# Reading a minibinder interface on a CHAP domain protein

A tryptophan, with its broad two-ring side chain, sits in a helix of our target, a CHAP domain-containing protein from Flavobacteriales. We follow a 93-residue minibinder as a script changes it. Every structure and binding outcome here is a computational prediction, not an observation.

Target sequence: MSSYNYSIMKHTLLIVLSLFVGSISYGQEKANGVVEYAVDHLGKKIDRGECWDLVAFALDDVEAEWQSPFDFGEKINYKTTALQPGDIISFDGVKFESDNGYVTFPMHYAIVYKVTDKDHLTILHQNHNQKKVVQTLDLNLADLKKGKIQFYRVREE

Starting binder: MVKKILKIPYPAKNEYEERLFKYVVSMHFNDFGFDDYELDLENGELTVTIYGVSPSVDIYAEVDDNDTVRMIVYDKEEGKPPEELDVPLYALR

That tryptophan is the target's Trp52. The binder faces the site with its first helix, its second strand and its C-terminal tail. All changes are on the binder, and each mutant is built on and compared with the incumbent, the best design so far.

## Tyr16→Phe + Lys22→Glu + Tyr23→Ala

Problem: In the binder's first helix, Tyr16 rests on the target's Pro69, and Lys22 pairs with target Asp92 while lying against Met107. Tyr23 contacts the target's Cys51, Trp52, Met107 and Tyr109 and hydrogen-bonds to the Trp52 backbone. Is this mutant predicted to strengthen or weaken binding?

Solution: It is predicted to weaken it greatly, and no reliable bound arrangement emerges. Losing a large ring and facing an acid with another acid could each be responsible.

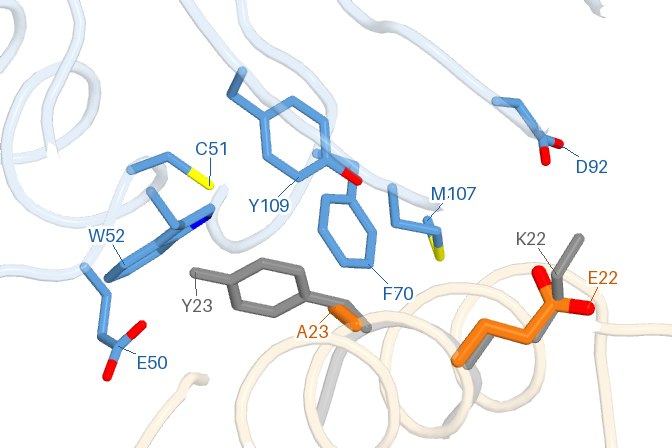
Tyr23→Ala and Lys22→Glu are overlaid on the incumbent's pose near target Trp52, Asp92 and Met107, with old side chains gray, new ones orange and target residues blue. Throughout, dashed lines are the polar contacts of just the one model drawn; the text goes by what most predictions agree on, which may be fewer bonds.

## Arg19→Tyr + Asp31→Glu + Glu38→Pro

Problem: The binder's helical Arg19 leans on target Phe70. Asp31 pairs with target Lys132 and makes a backbone hydrogen bond to Gln130, but lies near the like-charged Glu50. Strand residue Glu38 pairs with target Lys146. How does the mutant fare in the model?

Solution: Far worse, with no dependable placement. Proline is a plausible culprit, since it removes a salt bridge and suits strands poorly, but its effect is not isolated.

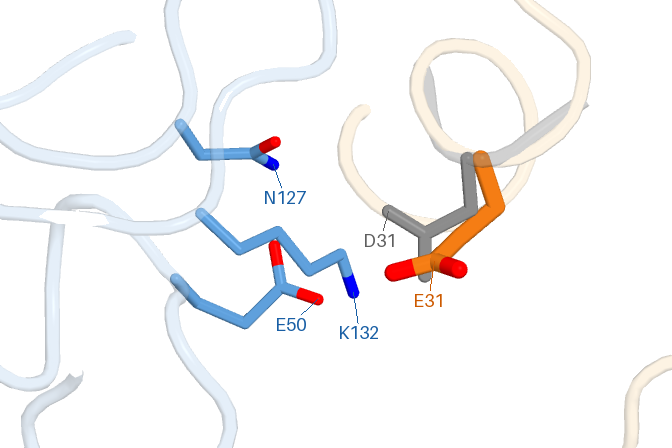
Asp31→Glu is overlaid on the incumbent's pose beside target Glu50, Asn127 and Lys132.

## Phe32→Leu + Leu92→Ile

Problem: The binder's helical Phe32 grazes target Gln130, while Leu92 in the tail nestles against the target's Trp52, Pro69 and Phe70. Would you keep this mutant or drop it?

Solution: Drop it; predicted binding suffers. Leu32 still grazes Gln130, but Ile92 retains only Trp52. Branching nearer the backbone probably makes isoleucine a poorer fit across this hydrophobic patch.

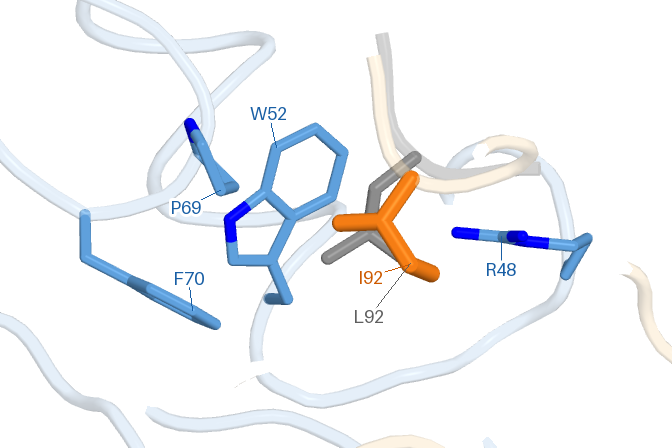
Leu92→Ile is shown with target Trp52, Pro69 and Phe70.

## Leu20→Val + Tyr23→Ile

Problem: The binder's helical Leu20 brushes target Pro69 and Phe70, and Tyr23 lies against target Trp52 and its neighbors. Is binding expected to strengthen or weaken?

Solution: It is expected to weaken greatly. Val20 settles on Phe70, and Ile23 touches the target's Phe70, Met107 and Tyr109, but loses Cys51, Trp52 and the hydrogen bond. Binder Asp36 gains a hydrogen bond to target Tyr102, while binder Leu39 leaves Met107. Hydrophobicity alone seems insufficient at position 23.

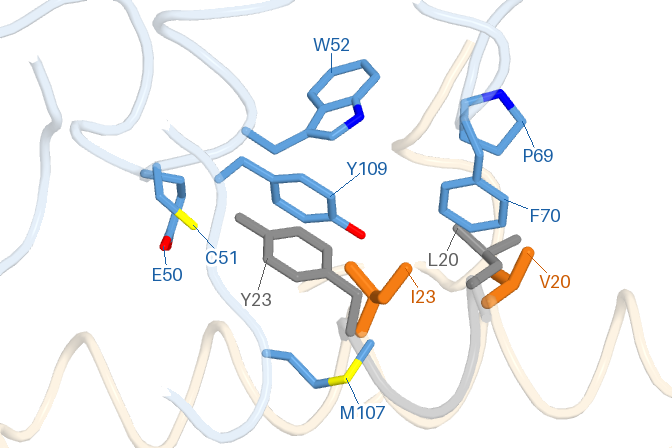
Tyr23→Ile and Leu20→Val are shown among target Trp52, Phe70, Met107 and Tyr109.

## Tyr23→Arg + Asp36→Ser

Problem: Binder Tyr23 spans the target's surface from Trp52 to Met107, whereas strand residue Asp36 only skims target Tyr102. How does this mutant compare with the incumbent?

Solution: It is predicted to fare far worse, and its position on the target is uncertain. Arginine probably suits these largely nonpolar surroundings poorly, though serine may contribute.

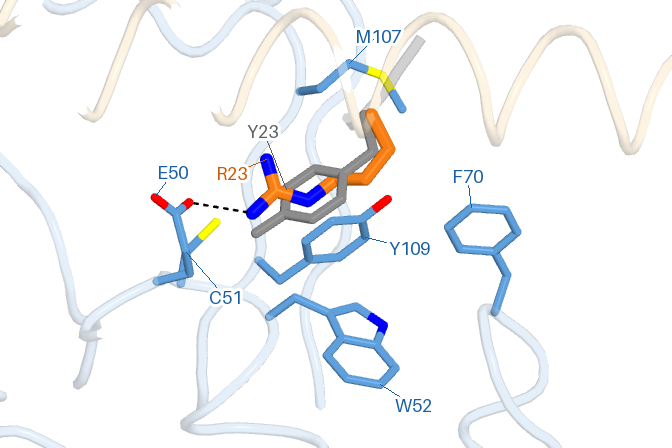
Tyr23→Arg is shown with target Cys51, Trp52, Met107 and Tyr109.

## Lys22→Arg + Gly33→Leu

Problem: Binder Lys22 touches the target's Asp92 and Met107, and loop residue Gly33 lies at the edge of target Gln130. Keep or drop?

Solution: Drop it; modelled binding declines. Arg22 preserves both contacts, Leu33 still skims Gln130, and binder Met27 gains target Arg48. The contacts do not explain the decline; the loop may need glycine's flexibility.

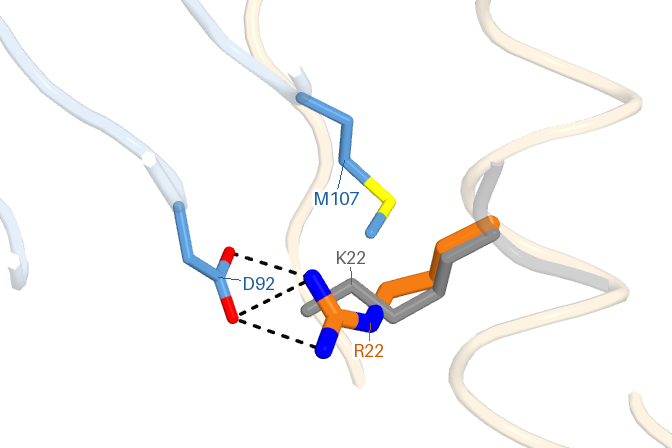
Lys22→Arg is shown beside target Asp92 and Met107.

## Asn30→Leu + Gly33→Gln

Problem: The binder's helical Asn30 lightly touches target Met107, Asn127 and Gln130, and Gly33 also brushes Gln130. Does predicted binding strengthen or weaken?

Solution: It weakens greatly, with no trustworthy complex. Both mutants lacking Gly33 lose ground, which may reflect strain in the turn after the helix, although each carries another change.

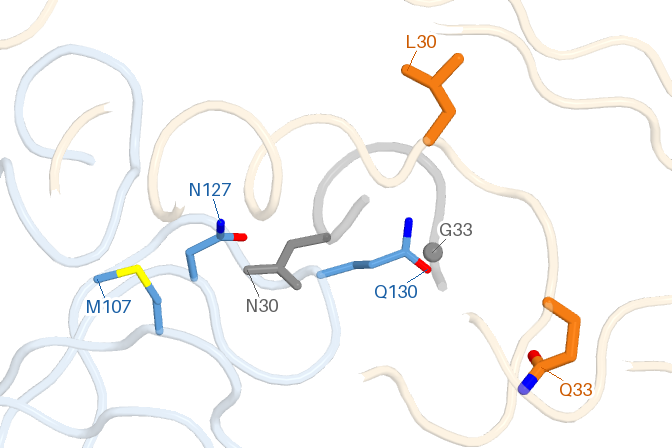
Asn30→Leu and Gly33→Gln are overlaid on the incumbent's pose near target Met107, Asn127 and Gln130.

## Leu39→Val + Arg93→Asn

Problem: The binder's strand residue Leu39 rests on target Met107. Terminal Arg93 forms a salt bridge with target Asp60 and a backbone hydrogen bond to Ser68. How does the mutant fare?

Solution: Worse, by prediction. Val39 only grazes target Pro106 and Asn93 only grazes Ser68, though binder Asp36 gains a hydrogen bond to target Tyr102. Shorter side chains likely lack the reach, and asparagine also lacks the charge.

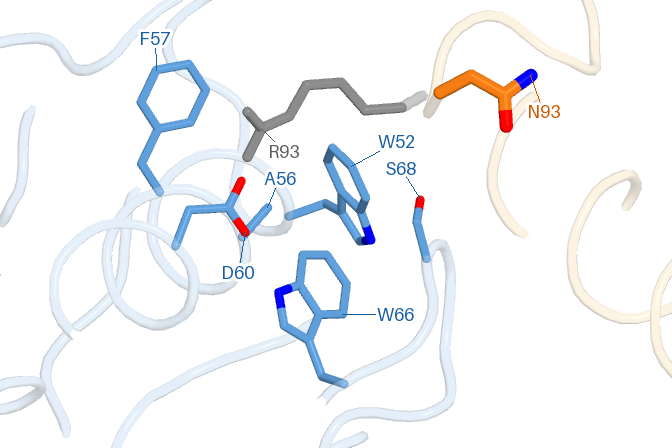
Arg93→Asn is shown with target Trp52, Asp60 and Ser68.

## Tyr16→His + Glu38→Asp

Problem: Binder Tyr16 lies on target Pro69, and binder Glu38 pairs with target Lys146. Would you keep this mutant?

Solution: Keep it; predicted binding improves, making it the incumbent. His16 and Asp38 preserve those contacts, and binder Asp36 gains a salt bridge to target Lys95. The shorter acid may help the strand settle against the lysines, but neither change can claim sole credit.

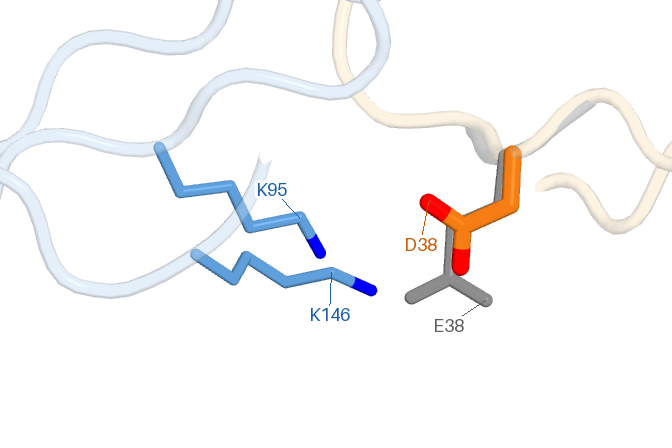
Glu38→Asp is shown with target Lys95 and Lys146.

## Arg19→Gln + Asp31→Arg

Problem: Binder Arg19 touches target Phe70, while binder Asp31 contacts target Gln130 and Lys132 and sits near Glu50. Is binding predicted to strengthen or weaken?

Solution: It is predicted to strengthen, and this mutant becomes the incumbent. Gln19 keeps Phe70 and hydrogen-bonds to target Tyr109, while Arg31 makes no lasting contact. Binder Leu20 replaces Tyr23 against Phe70, and binder Ser26 meets target Met107. The new hydrogen bond and relief of repulsion near Glu50 may both help.

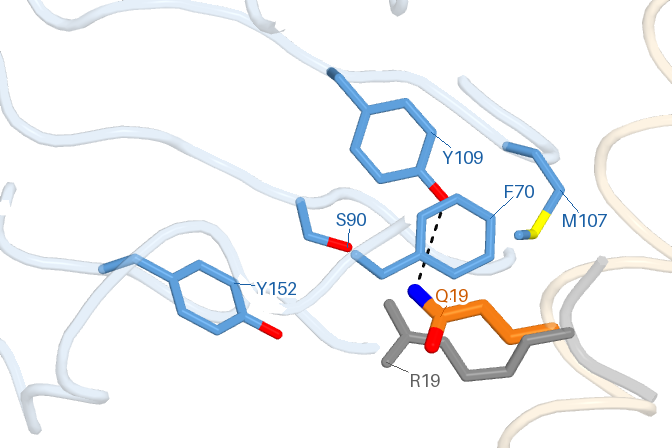
Arg19→Gln is shown with target Phe70, Met107 and Tyr109.

## Tyr37→Arg + Leu39→Arg

Problem: On the binder's strand, Tyr37 covers target Pro106, and Leu39 now just brushes Pro106 and Met107. How does this mutant fare against the incumbent?

Solution: Far worse in the model, which cannot place it reliably. The arginines probably mismatch a nonpolar patch and bring positive charge toward the target's Lys95 and Lys146.

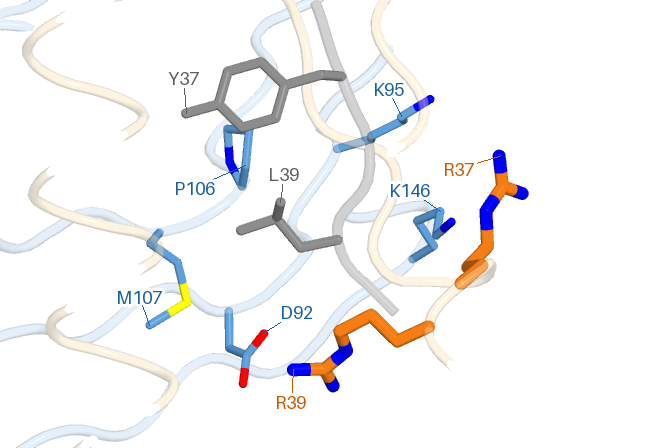
Tyr37→Arg and Leu39→Arg are overlaid on the incumbent's pose near target Lys95, Pro106, Met107 and Lys146.

## His16→Val + Asp35→Glu + Ala91→Ile

Problem: Binder His16 touches target Pro69. In the binder's loops, Asp35 now hydrogen-bonds to target Gln130, and the Ala91 backbone bonds to target Arg48. Keep or drop?

Solution: Keep it; computed binding improves, so it takes over as incumbent. Val16 stays on Pro69, Ile91 retains the backbone bond, and Glu35 trades its hydrogen bond for a faint touch on target Thr104. Valine may suit the nonpolar proline ring, but the contacts offer no clear explanation.

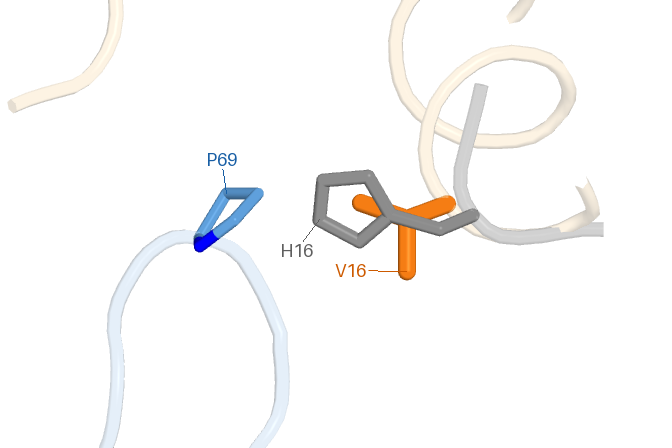
His16→Val is shown against target Pro69.

## Gln19→Met + Tyr51→Lys + Ile91→Ala

Problem: Binder Gln19 contacts target Phe70 and Tyr109, Tyr51 in the third strand grazes target Lys95, and the Ile91 backbone bonds to target Arg48. Should we expect stronger or weaker binding?

Solution: Weaker binding is predicted. Met19 keeps Phe70 but loses the Tyr109 hydrogen bond, and Lys51 puts like charge beside Lys95; either could hurt. Ala91 retains its backbone bond, while binder Leu39 loses its hold on target Pro106.

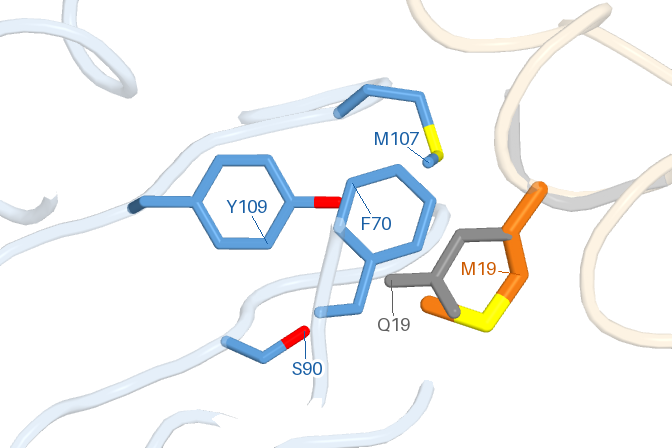
Gln19→Met is shown with target Phe70, Met107 and Tyr109.

## Glu35→Asp + Tyr37→Ile

Problem: Binder Glu35 skims target Thr104, and binder Tyr37 lies over target Pro106. How does the mutant compare?

Solution: It is predicted to fare about equally, so the incumbent stays. Asp35 makes a backbone hydrogen bond to Thr104, and Ile37 still covers Pro106. Binder Asn30 gains a hydrogen bond to target Asn127, while binder Leu39 slips off Pro106. Position 37 seems to accept a hydrophobic side chain without a ring.

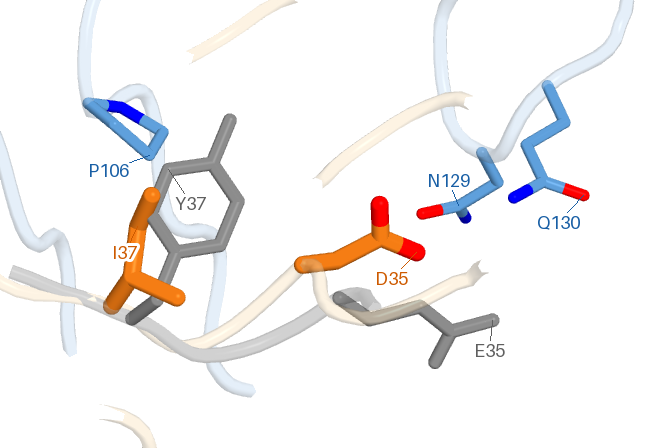
Glu35→Asp and Tyr37→Ile are shown near target Pro106, Asn129 and Gln130.

## Leu39→Gln + Arg93→Gln

Problem: Binder Leu39 rests on target Pro106. Binder Arg93 lies along target Trp52, pairs with Asp60 and makes a backbone hydrogen bond to Ser68. Would you keep this mutant?

Solution: Drop it; predicted binding suffers greatly. Gln39 only brushes the target's Pro106 and Met107, and Gln93 only brushes Trp52 and Ser68. Glutamine apparently replaces neither leucine's nonpolar fit nor arginine's charge, though their shares cannot be separated.

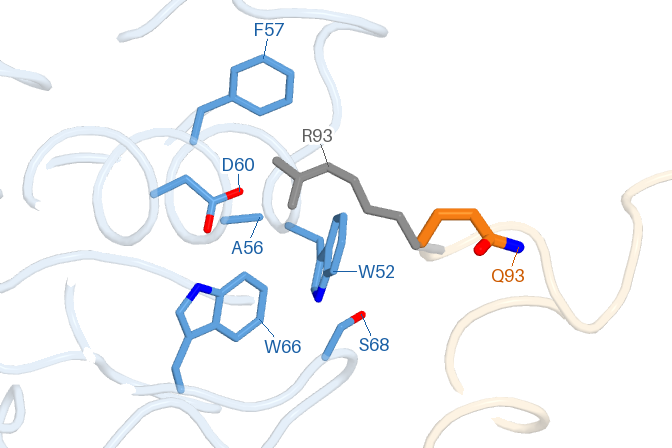
Arg93→Gln is shown with target Trp52, Asp60 and Ser68.

## Tyr23→Phe + Met27→Gln

Problem: Binder Tyr23 now hydrogen-bonds to target Glu50 while contacting Cys51, Trp52, Met107 and Tyr109. One helical turn along, Met27 lies against Glu50. Does modelled binding strengthen or weaken?

Solution: It weakens. Phe23 preserves the ring contacts but loses the hydrogen bond, and Gln27 still touches Glu50. The tyrosine hydroxyl probably matters, although the methionine may too.

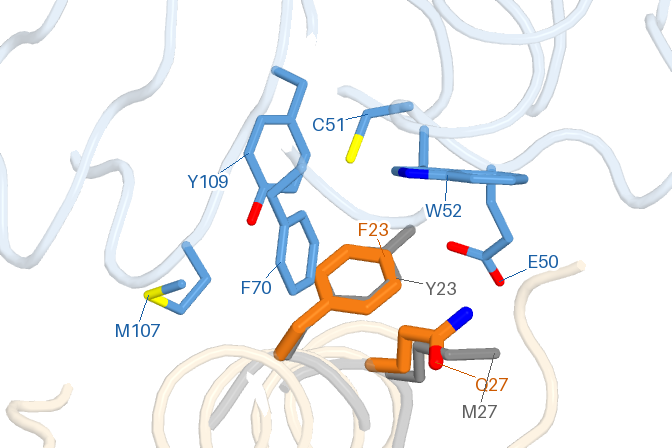
Tyr23→Phe and Met27→Gln are shown with target Glu50, Trp52, Met107 and Tyr109.

## The resulting design

The best design carries Tyr16→Val + Arg19→Gln + Asp31→Arg + Asp35→Glu + Glu38→Asp + Ala91→Ile. It is predicted to bind far better than the start, with a confidently modelled interface.

Final binder: MVKKILKIPYPAKNEVEEQLFKYVVSMHFNRFGFEDYDLDLENGELTVTIYGVSPSVDIYAEVDDNDTVRMIVYDKEEGKPPEELDVPLYILR

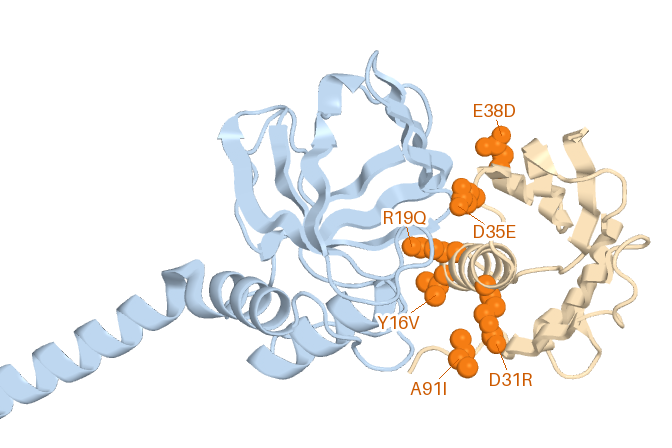
The whole final complex shows the target in pale blue, the binder in pale orange and side chains that differ from the start as orange spheres.

## What this target wants

Because the changes come in groups, each preference is an inference. On the binder's helix, the predictions favor Tyr23, with its ring against target Trp52 and Met107 and a hydrogen bond to Glu50. Around it they favor Lys22 opposite target Asp92, Gln19 bonding to target Tyr109, and nonpolar Val16 and Leu20 over target Pro69 and Phe70.

On the strand, they favor hydrophobic residues at 37 and 39 over target Pro106, interleaved with acids at 36 and 38 for target Lys95 and Lys146. In the tail, they favor Leu92 against the target's Trp52, Pro69 and Phe70, and Arg93 reaching target Asp60.

The predictions argue against replacing binder Tyr23, Gly33, Leu39 or Arg93, putting proline in the strand, or bringing like charges near the target's Glu50, Asp92 and Lys95.